# Designing a minibinder against UPF0102 protein ZBT109_0891

Our target is the UPF0102 protein ZBT109_0891, from Pseudomonadota.

Target sequence: MGTLPARPSDTGPAHISVVTPPPLPAPRGRALGQRMETLACRYLERHGLQLRTRNHHARYGELDLVMTDRDTCVFVEVRYRQHSQHGSPFDSVTPRKQQRLILAAQHYLMQHALDMPCRFDIIGLSGTVQAPDITWMRHAFDAC

Starting binder: GDIDKILKIMFIIRQILHALIKYFEENGSKFTEKSFEAILEAIYKELKELVKKVAKDGEEDDKDIKFLMKIAEFMLKRYLKKFEKYLEKVKKK

The two are predicted to dock like this:
């Protein structure tokens, strides 16, 4: 579907309370996850990666971000730490989840006939949407 | 579930293939491209039989099983291509 969201630069939003810089309410649930994913995507783009797709749904797993780093297809798992059991966003990627992510990644490569090297990265976010702490684990595990 | 068992089998096969490629890189391969392809074909045949046994509740043509086997075949073809590229590098030296 090529329909774009309502133009964010439309004059309609200009008359909201943004004129005075009050703290925005913290997004919750699905909206928070989407904002954290957008922050991760922009962070990676600033480091030279190019977005291929977001939220790719496959039968046995979901790929948060699929990106290109030169000749490599990079699958990115985005983790936001609200209450980490060990204080690290990387502690939540179990072997079972890794297996499902690898399957989804291989399916993506097959569907798009991509003959590229590939890897999985993890982006861990903490803090607030306005002041996030971002940790990037490159080559977190092999995608093949 | 049956899917979880199949995923574990695919993961183990992946680990074995990574170890084989690493061994070849470190020790010089005695295997030819045809020998490596034969190994991958044997792995695929064994995986297919194991998957059939795991899905013995009458789901041989289950869409999930067919989907997983397609991905397994794709992954094995990618490993063959990696090995072929390795052999080309060795020959050009």
């Amino acid at each position: 579907m090529g329909t774009l969201p309502a133009r964010p630069s439309d004059t309609g939003p200009a008359h909201i309370s943004v004129v005075t810089p009050p703290p925005l309410p913290a997004p919750r649930g699905r909206a928070l996850g989407q904002r954290m994913e957008t922050l991760a995507c922009r962070y990676l783009e600033r480091h030279g990666l190019q977005l291929r797709t977001r939220n790719h749904h496959a039968r046995y797993g979901e790929l948060d971000l699929v990106m290109t780093d030169r000749d490599t297809c990079v699958f990115v798992e985005v983790r936001y730490r609200q209450h980490s059991q060990h204080g690290s966003p990387f502690d939540s990627v179990t072997p079972r989840k890794q297996q499902r992510l690898i399957l989804a990644a291989q399916h993506y490569l097959m569907q798009h006939a991509l003959d590229m090297p590939c890897r999985f990265d993890i982006i861990g976010l903490s803090g607030t949407v306005q002041a996030p702490d971002i940790t990037w684990m490159r080559h977190a595990f092999d995608a093949c | 579930g049956d899917i979880d068992k199949i995923l574990k089998i695919m993961f183990i096969i992946r680990q074995i293939l990574h170890a084989l490629i690493k061994y070849f890189e470190e020790n010089g391969s005695k295997f030819t491209e045809k020998s490596f392809e034969a190994i991958l074909e044997a792995i695929y045949k064994e995986l297919k039989e194991l998957v059939k046994k795991v899905a013995k509740d009458g789901e041989e043509d289950d869409k999930d099983i067919k989907f997983l086997m397609k991905i397994a075949e794709f992954m094995l073809k990618r490993y063959l291509k990696k090995f072929e590229k390795y052999l080309e590098k060795v020959k050009k030296k």

Every structure and binding outcome here is computed rather than measured.

1. We begin on the binder's third helix, changing phenylalanine 67 to histidine and lysine 70 to glutamate. Phe67 rests against the target's Tyr60 and His107, while Lys70 only grazes its Met110. Next to the starting design, our current lead, this variant is predicted to bind worse. His67 keeps both neighbors and hydrogen-bonds to His107, but the binder's Ile3 and Asp64 lose their contacts with Tyr60. A polar ring may suit this spot less well, though the charge reversal could also matter.

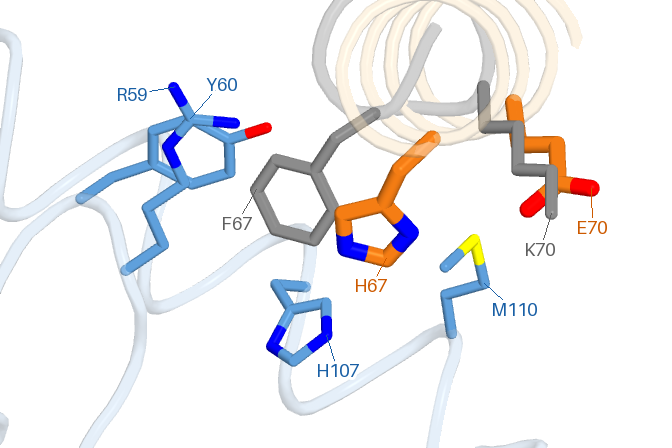
Phenylalanine 67 to histidine and lysine 70 to glutamate near target Arg59, Tyr60, His107 and Met110, with old side chains gray, new ones orange and target residues blue. Each close-up shows one of several predicted models, with close polar atoms joined by dashes; the description keeps to bonds found in a majority of the models.

2. We return to the lead and change phenylalanine 67 to methionine and phenylalanine 74 to methionine. Further along the same helix, Phe74 covers the target's Leu109 and Met110. The predicted association is strongly disfavored relative to the lead. The binder cannot be placed reliably, so we have no contacts to read. Perhaps flexible chains cannot stand in for both rigid rings.

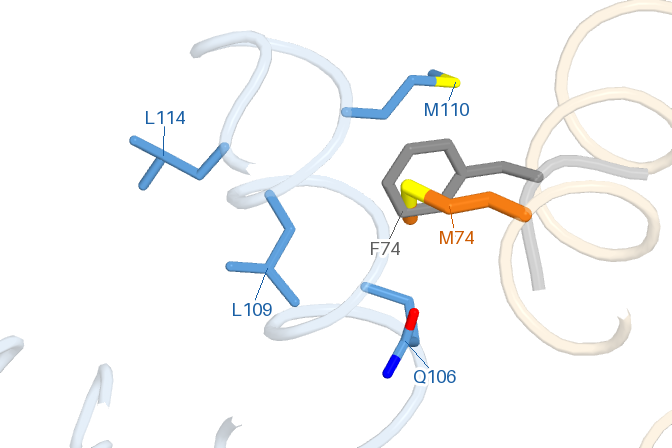
Phenylalanine 74 to methionine, beside target Leu109 and Met110.

3. Now we change leucine 68 to proline and phenylalanine 74 to histidine. Leu68, also in helix 3, touches the target's Tyr60 and Leu103. Predicted affinity turns out far lower, and the binder's position is uncertain. Proline tends to break helices, and histidine brings polarity to a greasy patch, so either could be responsible.

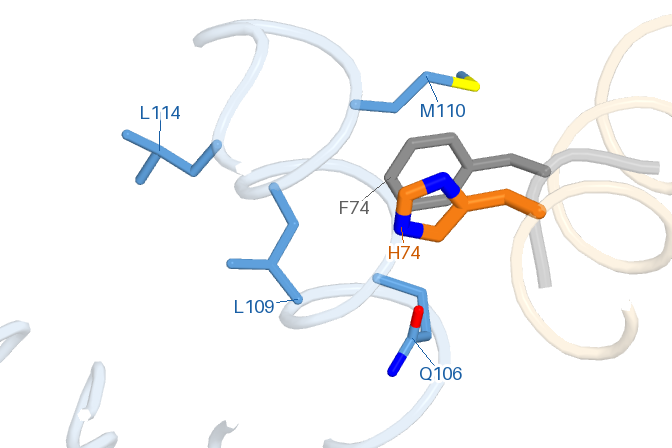
Phenylalanine 74 to histidine, beside target Leu109 and Met110.

4. On helix 1, we change leucine 7 to tryptophan and arginine 14 to tryptophan. Leu7 lies against the target's Arg100 and Leu103. Arg14 touches its Ile102 and Cys144, hydrogen-bonding to the latter's backbone. Next to the lead, the variant binds worse in the prediction. Trp7 meets Tyr60 and Leu103, while Trp14 meets Ile102, Asp142 and Ala143 without that hydrogen bond. The bulky rings find partners but may fit less comfortably.

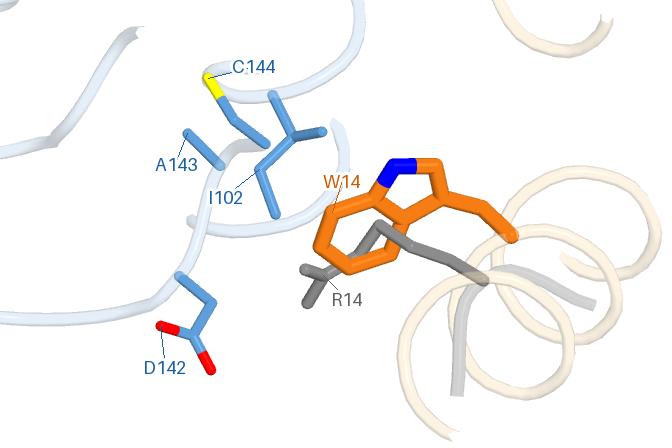
Arginine 14 to tryptophan, among target Ile102, Asp142, Ala143 and Cys144.

5. This step changes aspartate 64 to methionine and lysine 81 to tyrosine, at opposite ends of helix 3's contact face. Asp64 forms a salt bridge with the target's Arg59 and a hydrogen bond with its Tyr60, and Lys81 pairs with its Asp115. The modelled association is heavily disfavored, with no dependable arrangement of the complex. Neutral side chains cannot make those salt bridges, which plausibly help align the helix.

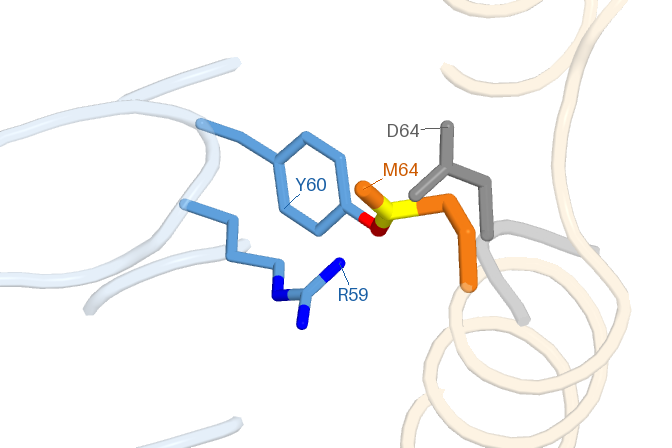
Aspartate 64 to methionine, near target Arg59 and Tyr60.

6. Next come arginine 14 to valine and isoleucine 71 to leucine. Ile71 sits midway along helix 3, against the target's Leu103, His107 and Met110. Predicted affinity is essentially unchanged, and we keep the lead. Val14 makes no lasting contact, while Leu71 trades Leu103 for Gln106. So Arg14's hydrogen bond seems dispensable, unless the leucine compensates for it.

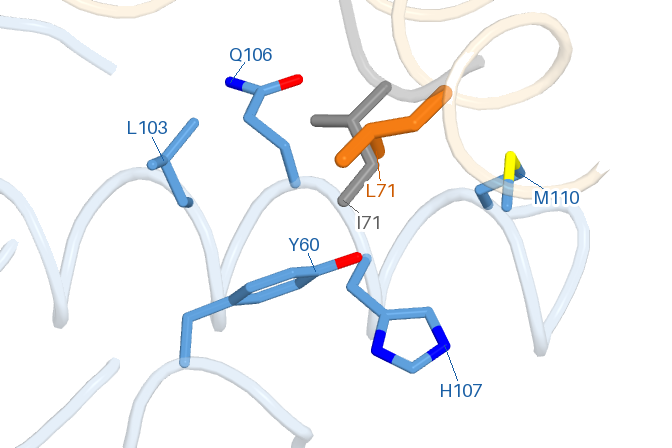
Isoleucine 71 to leucine, among target Leu103, Gln106, His107 and Met110.

7. We change leucine 68 to isoleucine and phenylalanine 74 to aspartate, both on helix 3's hydrophobic face. Compared with the lead, this variant is expected to bind far worse. Its placement is unresolved. A charge against the target's Leu109 and Met110 is the likelier culprit, although isoleucine's branching close to the backbone could also disturb the fit.

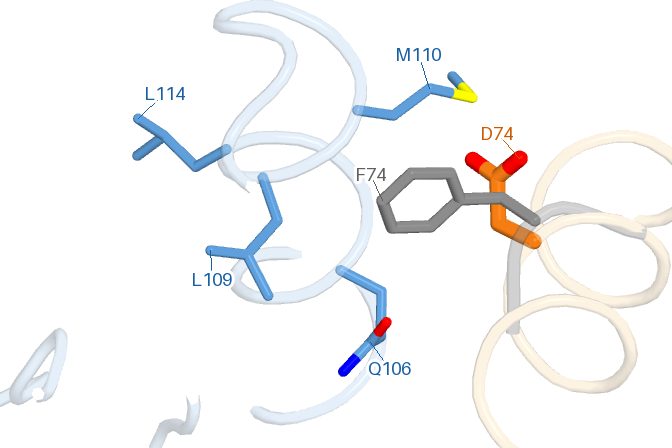
Phenylalanine 74 to aspartate, laid onto the earlier design's pose beside target Leu109 and Met110.

8. Here we change phenylalanine 11 to tyrosine and arginine 78 to methionine. Phe11, in helix 1, leans on the target's Gln99, and Arg78, in helix 3, hydrogen-bonds to the backbone of its Met116. The computed association is on par with the lead, which stays. Tyr11 keeps Gln99 and adds Ile102, while Met78 gives up the hydrogen bond and touches Cys144. New packing may offset the lost bond.

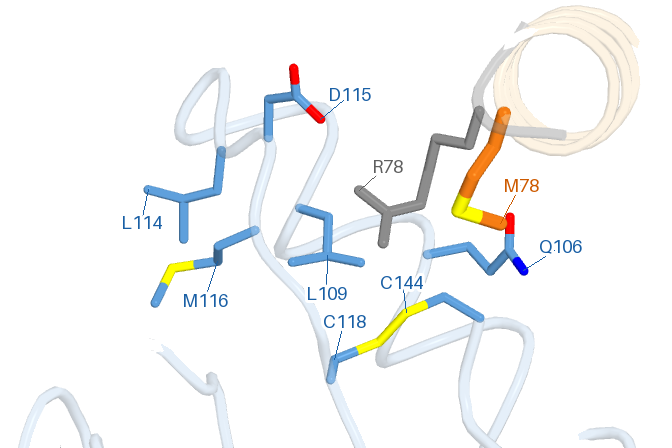
Arginine 78 to methionine, near target Met116 and Cys144.

9. We now pair aspartate 4 to isoleucine with isoleucine 71 to leucine. Asp4, early in helix 1, makes a salt bridge with the target's Arg96. Predicted affinity comes out much lower. Ile4 finds no stable partner, and Leu71 touches only Gln106. Because Leu71 was tolerated in step 6, suspicion falls on the lost salt bridge, although the leucine also makes poorer contact here.

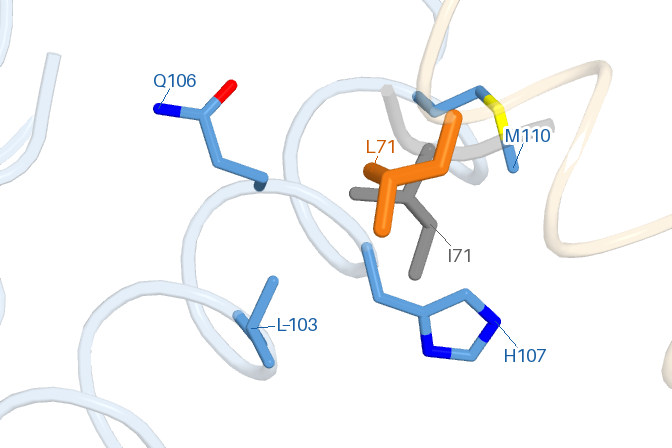
Isoleucine 71 to leucine, near target Leu103, Gln106, His107 and Met110.

10. Our next changes are phenylalanine 67 to tryptophan and tyrosine 79 to aspartate. Tyr79, in helix 3, touches the target's Cys144 and hydrogen-bonds to its backbone. The variant is predicted to bind about as well as the lead, which we retain. Trp67 keeps Tyr60 and His107 and reaches Arg59, while Asp79 loses touch with the target. Either Tyr79 contributes little or the larger ring makes up for it.

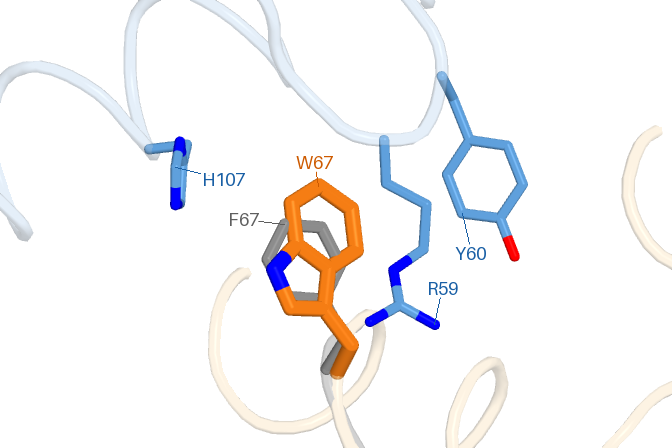
Phenylalanine 67 to tryptophan, among target Arg59, Tyr60 and His107.

11. We change arginine 14 to histidine, facing the target's Ile102, and phenylalanine 74 to leucine, facing its Leu109 and Met110. Association is strongly disfavored in the model, and no trustworthy complex emerges. Since position 14 tolerated valine, the lost phenyl ring is the stronger suspect. Being hydrophobic may not be enough at position 74.

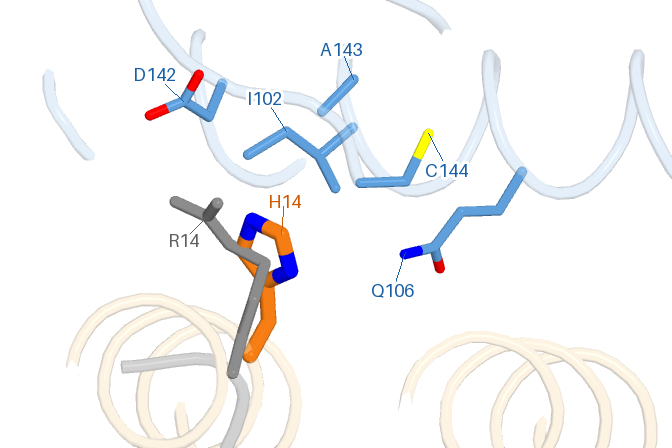
Arginine 14 to histidine, near target Ile102, Asp142 and Cys144.

12. Now it is leucine 7 to lysine and phenylalanine 74 to tyrosine, replacing the residues against the target's Arg100 and Leu103 and its Leu109 and Met110, respectively. Computed affinity turns out far lower. Tyr74 keeps both neighbors and even hydrogen-bonds to the backbone of the target's Leu114. Lys7, however, leaves Arg100 for Tyr60, and the binder's Asp4 loses its salt bridge. A positive charge near the target's Arg96 and Arg100 may be unwelcome, though we cannot clear the tyrosine.

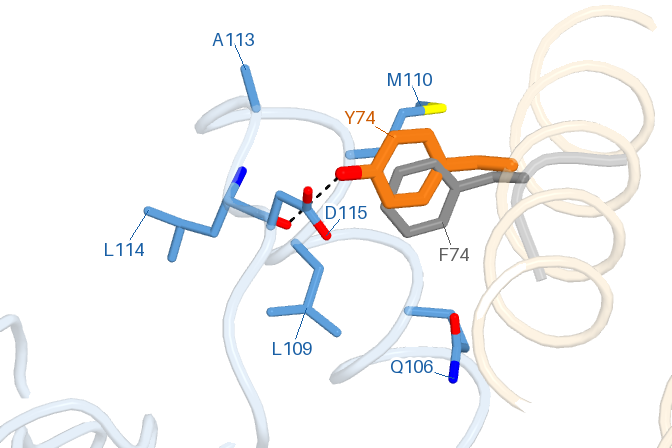
Phenylalanine 74 to tyrosine, beside target Leu109, Met110 and Leu114.

13. We change phenylalanine 11 to proline, opposite the target's Gln99, and aspartate 64 to asparagine, opposite its Arg59 and Tyr60. Next to the lead, the variant is modelled as binding worse. Pro11 still touches Gln99, but Asn64 merely brushes its neighbors. Asparagine has aspartate's shape without its charge, so the missing salt bridge is a plausible cause, as is proline straining helix 1.

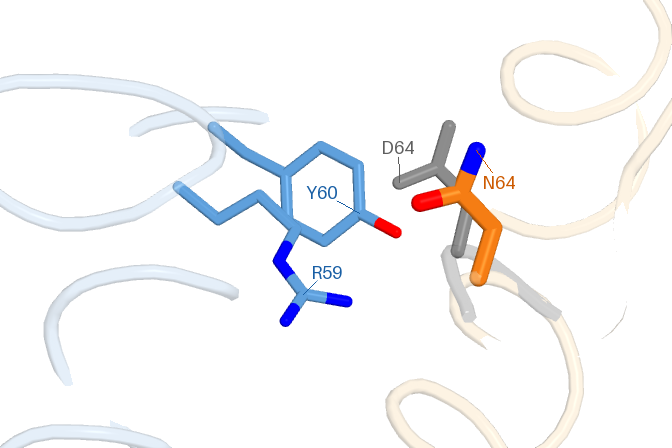
Aspartate 64 to asparagine, near target Arg59 and Tyr60.

14. This step changes isoleucine 6 to glutamate in helix 1 and glutamate 37 to arginine in helix 2. Neither original residue keeps contact with the target. The predicted association is favored over the lead, and we carry both changes forward. Glu6 forms a salt bridge with the target's Arg59, and both touches and hydrogen-bonds to its Tyr60, while Asp64 loses its own bond to that tyrosine. The binder's Met10 also meets the target's Leu103. Arg37 stays clear of the interface, so Glu6 is the likelier source of the gain.

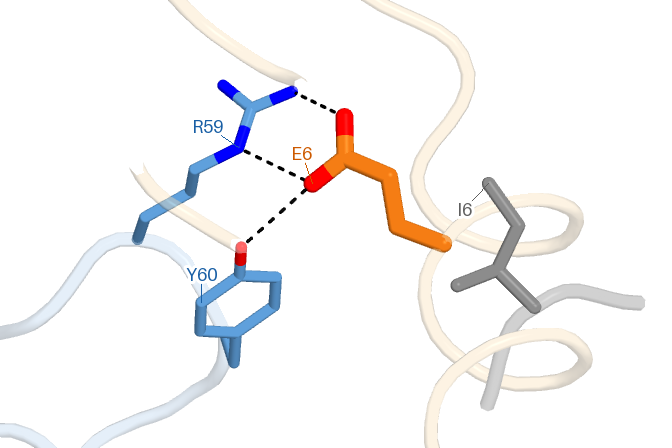
Isoleucine 6 to glutamate, near target Arg59 and Tyr60.

15. From this new lead, we change phenylalanine 74 to aspartate and lysine 81 to glutamine. These residues cover the target's Leu109 and Met110 and pair with its Asp115, respectively. Expected affinity is far lower, and the binder has no well-defined position. Losing a hydrophobic contact and a salt bridge together probably loosens this end of helix 3.

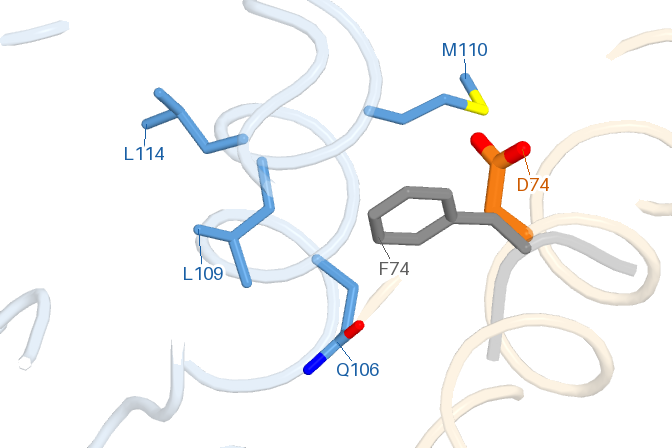
Phenylalanine 74 to aspartate, laid onto the earlier design's pose near target Leu109 and Met110.

16. We change phenylalanine 67 to leucine and tyrosine 79 to alanine. In the current lead, Phe67 touches the target's Arg59, Tyr60 and His107, and Tyr79 touches its Cys144. This variant is predicted to bind better, and we keep both changes. Leu67 retains Arg59 and His107, while Ala79 makes no lasting contact. The binder's Ile71 now reaches Tyr60, and its loop residue Glu60 pairs with Arg59. The smaller leucine may let this region settle closer, though alanine, which favors helices, could contribute too.

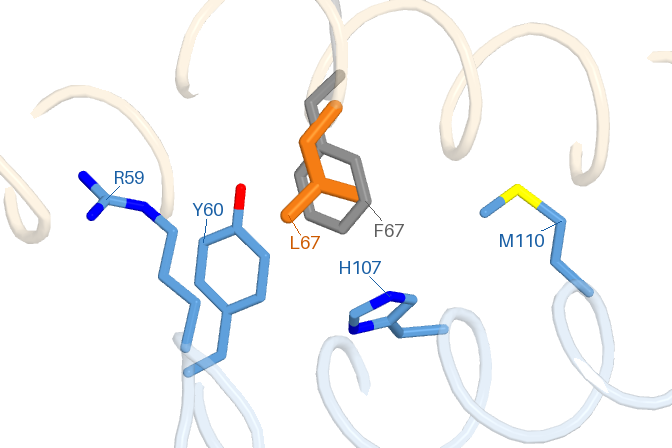
Phenylalanine 67 to leucine, among target Arg59, Tyr60 and His107.

That gives us our best design, carrying Glu6, Arg37, Leu67 and Ala79. It is predicted to bind far better than the start, with a confidently modelled interface.

Final binder: GDIDKELKIMFIIRQILHALIKYFEENGSKFTEKSFRAILEAIYKELKELVKKVAKDGEEDDKDIKLLMKIAEFMLKRALKKFEKYLEKVKKK

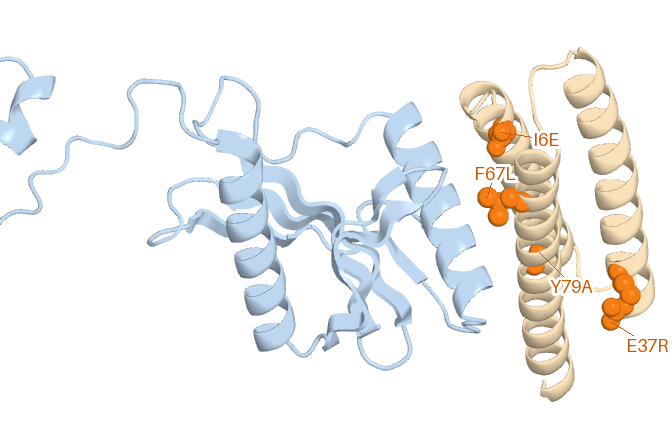
The final complex, with the target pale blue, the binder pale orange and side chains that differ from the start as orange spheres.

So what does this target want? Our changes came in pairs, so single-position lessons are inferences. The predictions favor a hydrophobic center, with binder helices 1 and 3 against the target's helix from Arg96 to Met110. Met10 and Ile71 cover the target's Leu103, Leu67 meets His107, and Phe74 covers Leu109 and Met110. Every variant that replaced Phe74 fared far worse, even with leucine or tyrosine.

Around that center, the predictions favor complementary charges: binder Asp4 for target Arg96, binder Glu6, Glu60 and Asp64 for target Arg59, and binder Lys81 for target Asp115. The hydrogen bonds from binder positions 14, 78 and 79 to the target's backbone look more negotiable. What the predictions discourage is removing those salt-bridging charges, putting proline in the contact helices, and placing a charge at position 7 or 74.